Researcher: The target is the bacterial phosphocarrier protein HPr: MKKFEYVIKEPVGIHARPASLLVKEASKFKSNIIIFRDEENANVKRLMSLMALGIKCSETVKFEVEGEDEEIAAEQMEKFCQLNL

The starting antibody Fv is: VH: QVQLVQSGAEVKKPGASVKVSCKASGYTFTDDGINWVRQAPGQGLEWIGVIFPGEGETWLDQKFKDRVTITVDKSTSTAYMELSSLRSEDTAVYYCARLDIADILIDYWGQGTLVTVSS VL: EIVLTQSPATLSLSPGERATLSCRASESLTNGNHNDLNWFQQKPGQPPKLLIHAEPGLESGVPSRFSGSGSGTDFTLTISSLEPEDFAVYFCQQLWSPSITFGGGTKVEIK

Co-folded model of the target and the binder:
């Protein structure tokens, strides 16, 4: 299992369009990818569940990545966040 | 080219169930979502729910949660919506429509299926 | 749930006139340079047809006489000069929350 944290810089948070982009990136990997907003969480590959978290700008989120491709998935997901969120 | 083809019109009695099919072609079925939307005669559009065939997520409007089941058959690229305990106010045209996840866009619609509920 | 309120319910106009259709959302739909609001056209006996995506973006093949504008909670579809094929019902639609909703529609009819 690989883990990382990220502070959201996207002004609208993880809302419809940013959520769609995040789902698309996560779907490239076989690993299970879970995002946490405090005690709430969602599978990053599930668009509606991800949007329902209501993650806002300046919030710190945690990712947990587990599977056969977890090393590359976690690395690419963190890089994606830095470039897009 | 994307195409959604729905099953034919149905006439049902109150208390029965109806199952509408939606066969998708022209895209990778597991890449996008399938919405179900209905329109009563002379009325607006009412969203029922969505299924994402690839990931398996289903999300239903609260109004329909207890009466609607949305399923897929990946081998035939077909989505199904079943509405139970039919009432006269369920008389409507039922549409399936693709949700393009990349653009968050309802872009292609089936031709519609008229379901008439009469005693 | 985000409620979309369209007004007026009916516009009675002649070909060549300008049509102005309003959609008001119960919450802000602005997302950077876009609004998470779409516009659909529906003719009798047909499914809805997408006109404007991620407002104000015009869909490919949609005539330039259609335009979307607005921000926050107030949005407008404008048809600059009505053609005979434009007499139809128009719906706004949002995908801001996990629940999808449509406005009640505006019917544009020939005067």
């Amino acid at each position: 299992m690989k883990k990382f944290e990220y502070v959201i810089k996207e002004p609208v948070g993880i809302h419809a369009r940013p959520a769609s982009l995040l789902v698309k990136e996560a779907s490239k990997f076989k690993s299970n990818i879970i995002i946490f907003r405090d005690e709430e969480n969602a599978n990053v590959k599930r668009l509606m569940s991800l949007m329902a978290l209501g993650i806002k700008c300046s919030e710190t989120v945690k990712f947990e990545v587990e599977g056969e491709d977890e090393e590359i998935a976690a690395e690419q997901m963190e890089k994606f966040c830095q470039l897009n969120l | 080219q994307v195409q959604l083809v729905q099953s034919g019109a149905e006439v049902k009695k109150p208390g029965a169930s109806v199952k509408v099919s939606c066969k998708a072609s022209g895209y990778t079925f597991t890449d996008d979502g399938i919405n179900w939307v209905r329109q009563a005669p002379g009325q607006g559009l009412e969203w029922i729910g969505v299924i994402f065939p690839g990931e398996g997520e289903t999300w239903l409007d609260q109004k329909f949660k207890d009466r609607v089941t949305i399923t897929v058959d990946k081998s035939t690229s077909t989505a199904y919506m079943e509405l139970s305990s039919l009432r006269s106010e369920d008389t409507a045209v039922y549409y399936c429509a693709r949700l393009d996840i990349a653009d968050i866009l309802i872009d292609y619609w089936g031709q519609g299926t008229l379901v008439t509920v009469s005693s | 749930e985000i409620v979309l309120t369209q007004s007026p319910a009916t516009l009675s106009l002649s070909p060549g006139e300008r049509a102005t259709l309003s959609c008001r959302a119960s919450e802000s739909l602005t997302n950077g340079n876009h609004n998470d609001l779409n516009w659909f056209q529906q003719k009798p006996g047909q499914p809805p047809k997408l006109l404007i995506h991620a407002e104000p973006g015009l869909e490919s093949g949609v005539p330039s006489r259609f335009s979307g504008s607005g921000s926050g909670t107030d949005f407008t579809l404008t048809i600059s000069s009505l053609e005979p094929e434009d007499f139809a019902v128009y719906f706004c639609q949002q995908l801001w929350s996990p629940s999808i909703t449509f406005g009640g529609g505006t019917k544009v009819e020939i005067k």

How does it sit?

Modeller: All structures and effects here are predictions rather than measurements, and real binding may differ. Numbering runs sequentially along each chain; binder residues carry VH or VL, and the rest are HPr's.

VH Val50, Phe52 and Trp59 in CDR-H2 surround HPr's Met48, while VH Glu57 hydrogen-bonds to the target backbone from Leu47 to Ser49. CDR-H3 meets the helix bearing Ser20, and the light chain touches HPr's Val12, His15, Met48 and Ala52.

Researcher: What about VH I101F with VL S97R?

Modeller: VH Ile101 makes a backbone hydrogen bond to Ser20, and VL Ser97 grazes Met51. Predicted affinity rises, and both substitutions are kept. VH Phe101 retains that bond and lies against Ser20, Val23, Lys24 and Leu47. This added packing plausibly outweighs placing VL Arg97 near the similarly charged Arg37, though neither substitution is tested alone.

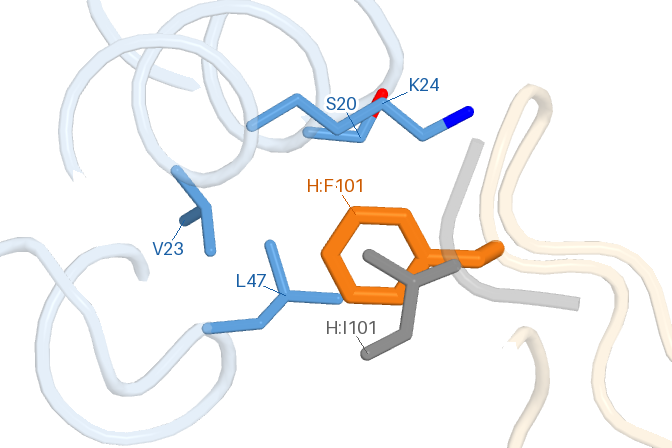
VH I101F, old side chain gray and new orange, with HPr's Ser20, Val23, Lys24 and Leu47 in blue. In every panel, a dashed line is a polar contact in that particular model; the text counts only contacts that most of the models share.

Researcher: And adding VH E55R and D103E?

Modeller: Here VH Glu55 only brushes Lys45 and Arg46, while VH Asp103 forms a salt bridge with Arg17. Predicted affinity holds about level, so neither is kept. VH Glu103 preserves the bridge and VH Arg55 reaches Val23 and Ser27, but VH Glu57 loses its bonds to Ser49, perhaps cancelling the gain.

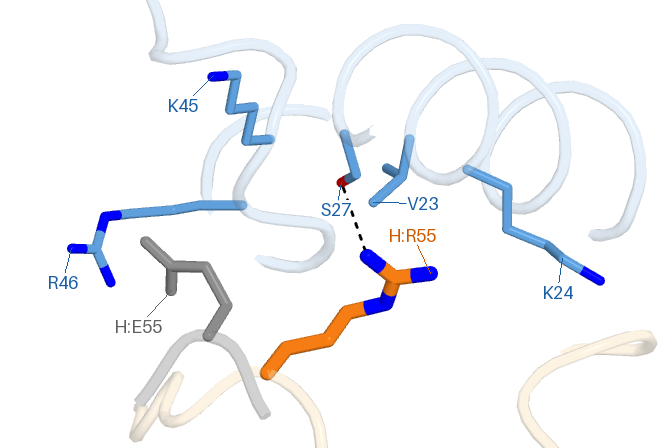
VH E55R with HPr's Val23, Ser27, Lys45 and Arg46.

Researcher: How about VH I104V with VL W96M?

Modeller: VH Ile104 touches Ala16 and Leu47; VL Trp96 rests on His15. The pair is predicted to boost binding and joins the best design so far. VH Val104 contacts Ala16 and Met51, the VL Met96 backbone bonds to His15, and VL Arg97 no longer sits close to Arg37. Smaller side chains may let the loops settle better.

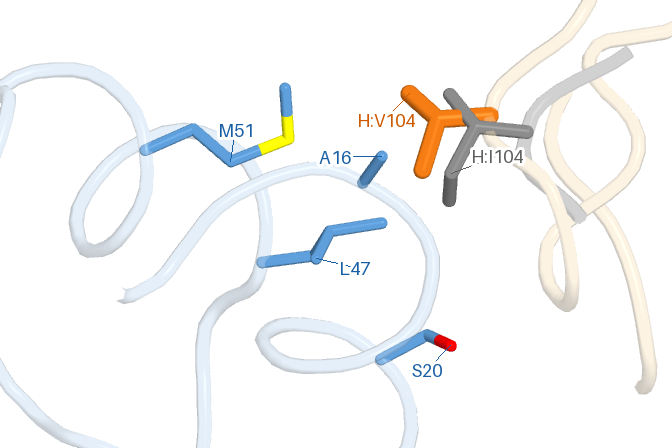
VH I104V with HPr's Ala16, Leu47 and Met51.

Researcher: What do VH L99K and F101Y do?

Modeller: VH Leu99 skims Met48, and VH Phe101 covers Ser20, Val23, Lys24 and Leu47. Predicted affinity falls sharply. VH Tyr101 stops packing against Ser20 and Val23, and VH Ala102 loses its bond to Ser20. VH Lys99 still skims Met48. Either the hydroxyl or the charge may suit these greasy surroundings poorly.

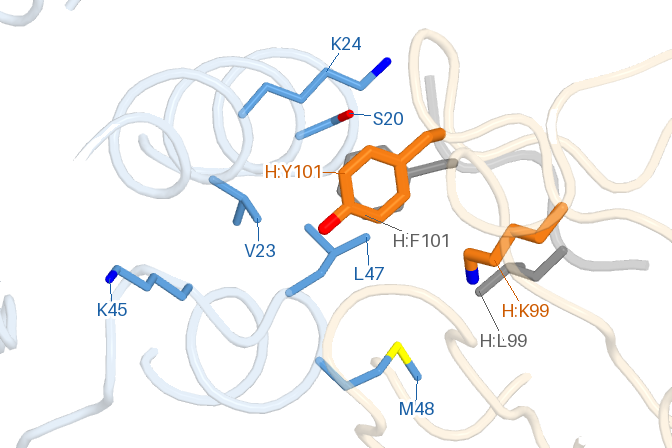
VH F101Y and L99K with HPr's Ser20, Val23, Leu47 and Met48.

Researcher: And VL G32F with P98W?

Modeller: VL Gly32 lightly touches Pro11 and Val12, and VL Pro98 nestles against Met48, Met51 and Ala52. This mutant is expected to hurt binding badly. VL Phe32 meets Pro11, but VL Trp98 keeps only Ala52, suggesting that a large ring cannot fit beside the methionines.

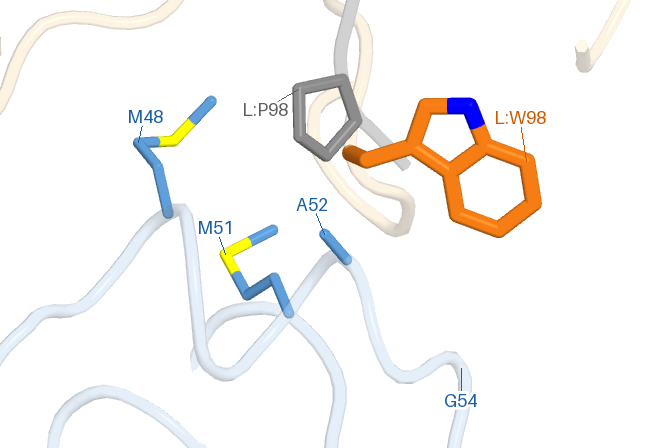
VL P98W with HPr's Met48, Met51 and Ala52.

Researcher: What about VH V50I, F101Y and D103G with VL D36S?

Modeller: VH Val50 touches Met48, VH Phe101 its patch around Val23, VH Asp103 Arg17, and VL Asp36 His15. Predicted affinity falls. VH Ile50 and VL Ser36 preserve their contacts, but VH Tyr101 misses Lys24, and the salt bridges to Arg17 and Arg46 disappear. Reduced packing may contribute, but the causes cannot be separated.

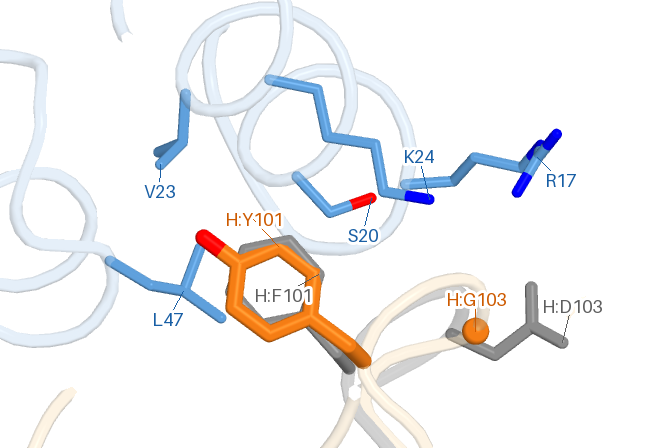
VH F101Y and D103G with HPr's Arg17, Ser20, Val23 and Lys24.

Researcher: Suppose VH takes E57Y, W59G, F101Y and A102Y.

Modeller: VH Glu57 bonds to the Leu47–Ser49 backbone, VH Trp59 covers Met48, Ser49 and Ala52, and VH Phe101 and Ala102 both meet HPr's Ser20. The combination is predicted to diminish binding greatly. No reliable arrangement emerges, so the new contacts are unknown; removing both the acid and the tryptophan is a plausible cause.

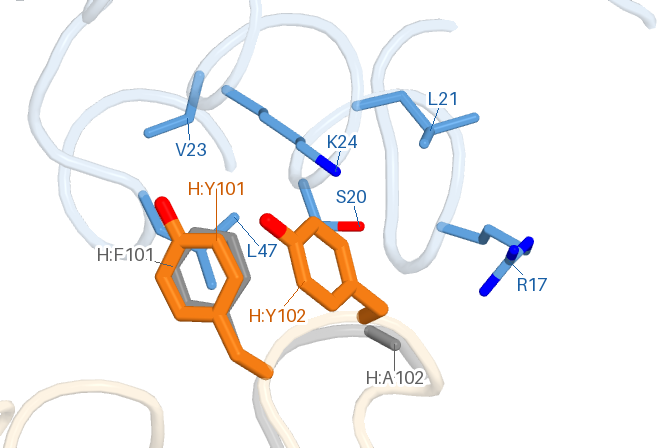
VH F101Y and A102Y with HPr's Arg17, Ser20, Leu21 and Lys24.

Researcher: And VH F52W with F101I?

Modeller: VH Phe52 lies against Leu47 and Met48, while VH Phe101 spans from Leu47 to the Ser20 helix. Predicted affinity falls steeply. VH Trp52 loses Met48, and VH Ile101 scarcely reaches Ser20 or Leu47. Both replacements are hydrophobic, so shape probably matters here.

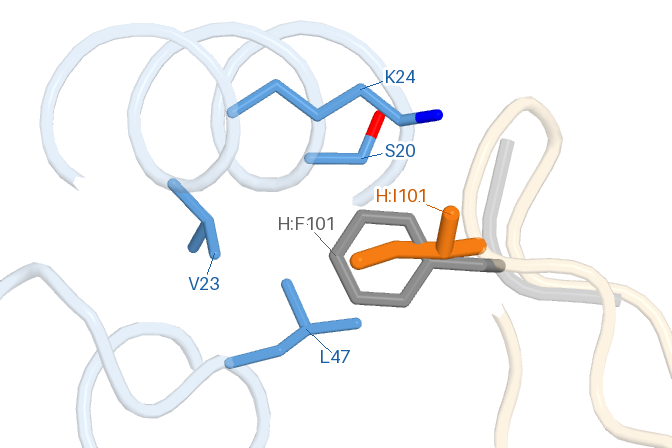
VH F101I with HPr's Ser20, Val23, Lys24 and Leu47.

Researcher: How do VH E57A and D103E fare with VL N31I and H34K?

Modeller: VH Glu57 holds the Leu47–Ser49 backbone, VH Asp103 pairs with Arg17, and VL Asn31 and His34 touch HPr's Val12. These substitutions are expected to hurt. Contacts with Arg17 and Val12 survive, but VH Ala57 merely touches Arg46. Its missing hydrogen bonds are the likeliest cost.

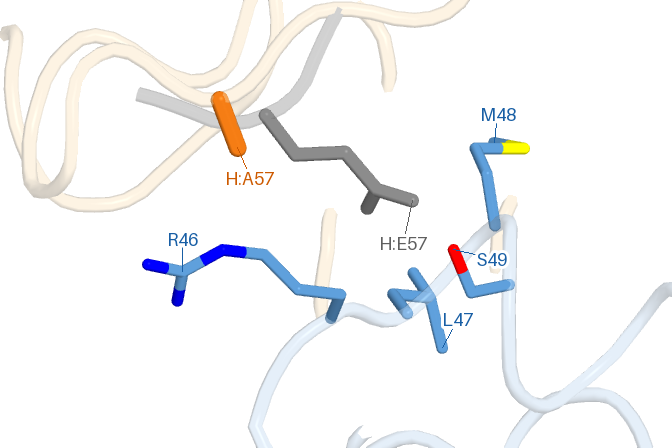
VH E57A with HPr's Arg46, Leu47, Met48 and Ser49.

Researcher: What about VH E57K with VL L95I?

Modeller: VH Glu57 also lies against Arg46, and VL Leu95 grazes His15, Met48 and Met51. Predicted affinity falls a long way. VH Lys57 loses the hydrogen bonds and puts positive charge beside Arg46, while VL Asp36 lets go of His15. Lysine cannot accept bonds from backbone amides as a carboxylate can, which probably contributes.

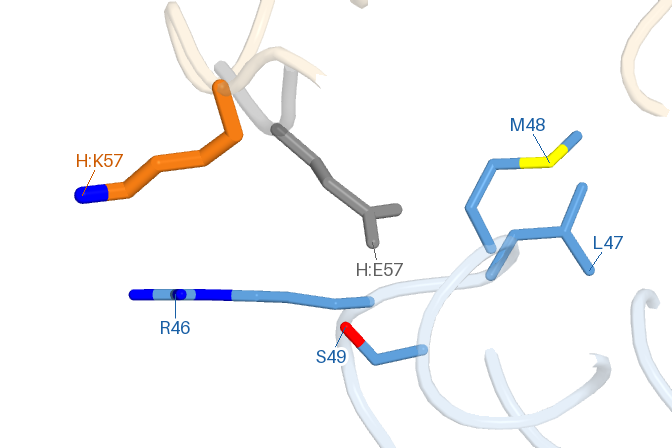
VH E57K with HPr's Arg46, Leu47, Met48 and Ser49.

Researcher: And VH F101H with D103N?

Modeller: VH Phe101 covers its patch out to Lys24, and VH Asp103 pairs with Arg17. This mutant is predicted to diminish binding. VH His101 hydrogen-bonds to Ser20 but misses Lys24, VH Asn103 has no lasting contact, and VH Ala102 loses its Ser20 bond. A smaller, polar ring may cover the patch less well.

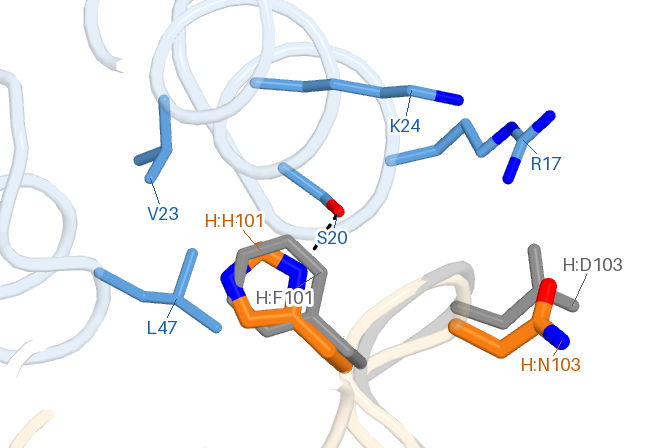
VH F101H and D103N with HPr's Arg17, Ser20, Val23 and Lys24.

Researcher: What of VH E57Q and F101L with VL H34R and N35D?

Modeller: VH Glu57 grips the Leu47–Ser49 backbone, VH Phe101 covers the Val23 patch, VL His34 touches Val12, and VL Asn35 has no regular partner. Predicted affinity falls heavily, and the binder shifts. VH Gln57 bonds to Ser49 but not the backbone, VH Leu101 keeps only Leu47, and neither new VL residue holds a contact. Two anchors seem to weaken together.

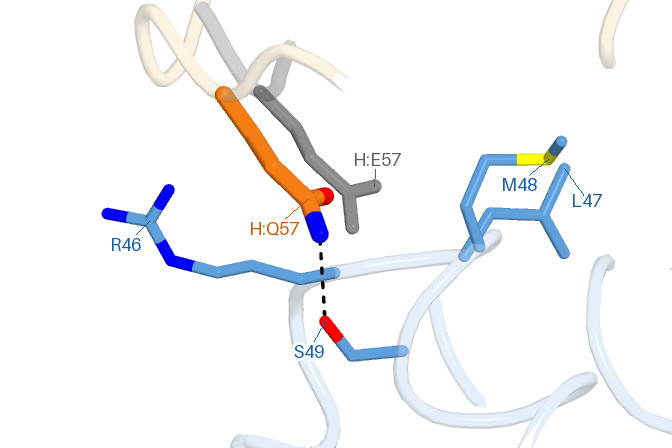
VH E57Q with HPr's Arg46, Leu47, Met48 and Ser49.

Researcher: How about VH D103N with VL E55P, P98A and S99V?

Modeller: VH Asp103 pairs with Arg17, VL Pro98 touches Met48, Met51 and Ala52, and VL Glu55 and Ser99 make no stable contact. The set is expected to help, and all four enter the best design so far. VL Ala98 keeps the same partners, VH Trp47 gains Met48, and VH Asn103 only brushes Arg17. VL Pro55 and Val99 still lack partners. The salt bridge appears dispensable, but the contacts do not clearly explain the gain.

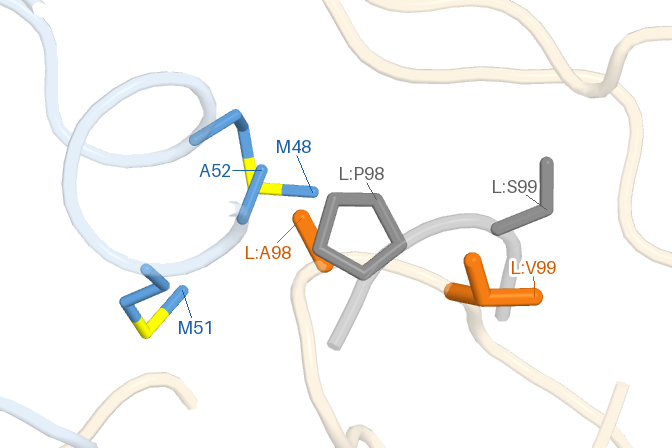
VL P98A and S99V with HPr's Met48, Met51 and Ala52.

Researcher: And VH E55D with VL G32V, D36E and R97Q?

Modeller: VH Glu55 touches Arg46. VL Gly32 shares a backbone bond with Pro11, VL Asp36 bonds to His15, and VL Arg97 now bonds to the backbone of Ala52 and Leu53, despite nearby Arg37. Predicted affinity falls markedly. VL Glu36 keeps His15, but VH Asp55 hardly reaches Arg46, VL Val32 just rests on Pro11, and VL Gln97 on Gly54. The lost backbone bonds may be responsible.

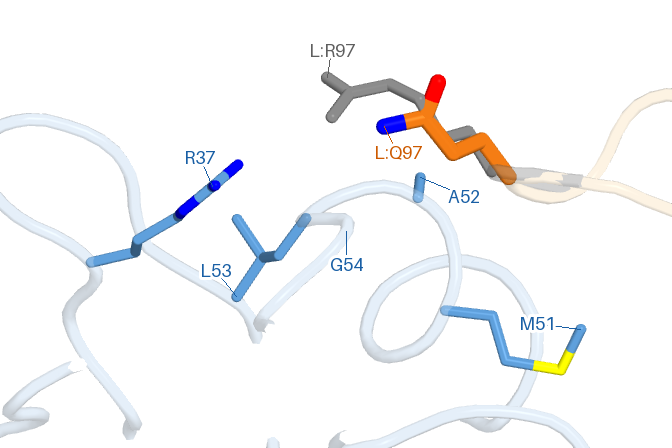
VL R97Q with HPr's Arg37, Ala52, Leu53 and Gly54.

Researcher: What about VH F101I and V104G with VL G32A and R97Y?

Modeller: VH Phe101 covers the Val23 patch, VH Val104 touches Ala16, Leu47 and Met51, and VL Gly32 and Arg97 make those backbone bonds. This mutant is expected to hurt severely. Its placement is too uncertain to assign contacts, though stripping hydrophobic surface from CDR-H3 could be costly.

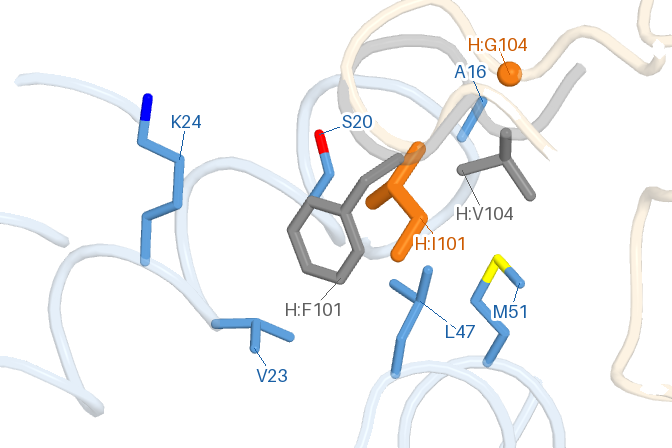
VH F101I and V104G laid onto the earlier design's pose, with HPr's Ala16, Val23, Leu47 and Met51.

Researcher: Which design comes out best overall?

Modeller: It carries VH I101F, D103N and I104V with VL E55P, W96M, S97R, P98A and S99V, and its predicted affinity is far above the start's: VH: QVQLVQSGAEVKKPGASVKVSCKASGYTFTDDGINWVRQAPGQGLEWIGVIFPGEGETWLDQKFKDRVTITVDKSTSTAYMELSSLRSEDTAVYYCARLDFANVLIDYWGQGTLVTVSS VL: EIVLTQSPATLSLSPGERATLSCRASESLTNGNHNDLNWFQQKPGQPPKLLIHAPPGLESGVPSRFSGSGSGTDFTLTISSLEPEDFAVYFCQQLMRAVITFGGGTKVEIK

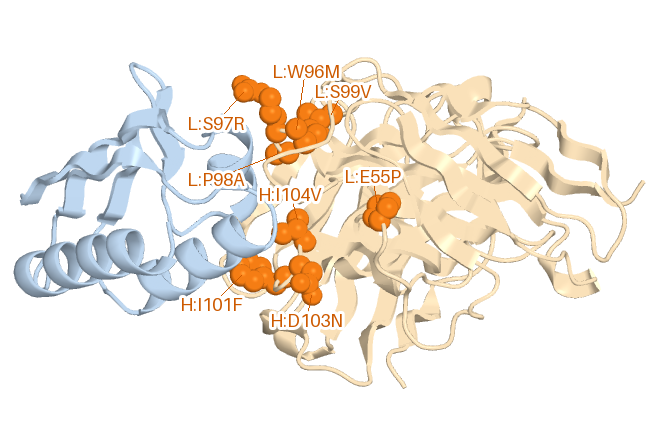
The whole complex, HPr pale blue and binder pale orange, with side chains that differ from the start as orange spheres.

Researcher: So what does HPr want from a binder?

Modeller: Substitutions come in groups, so individual preferences are inferences. The predictions favor a hydrophobic cradle for Met48, built from VH Trp47, Val50, Phe52 and Trp59, with a compact residue at VL 98. They favor glutamate at VH 57 for the Leu47–Ser49 backbone, phenylalanine at VH 101 across Val23, Lys24 and Leu47, and a modest hydrophobe at VH 104. Around the edge, they favor keeping the hydrogen bonds of VL Gly32, Asp36 and Arg97, whereas a salt bridge to HPr's Arg17 seems optional. They disfavor neutral or positive residues at VH 57, polar rings or aliphatic side chains at VH 101, and bulk at VL 98.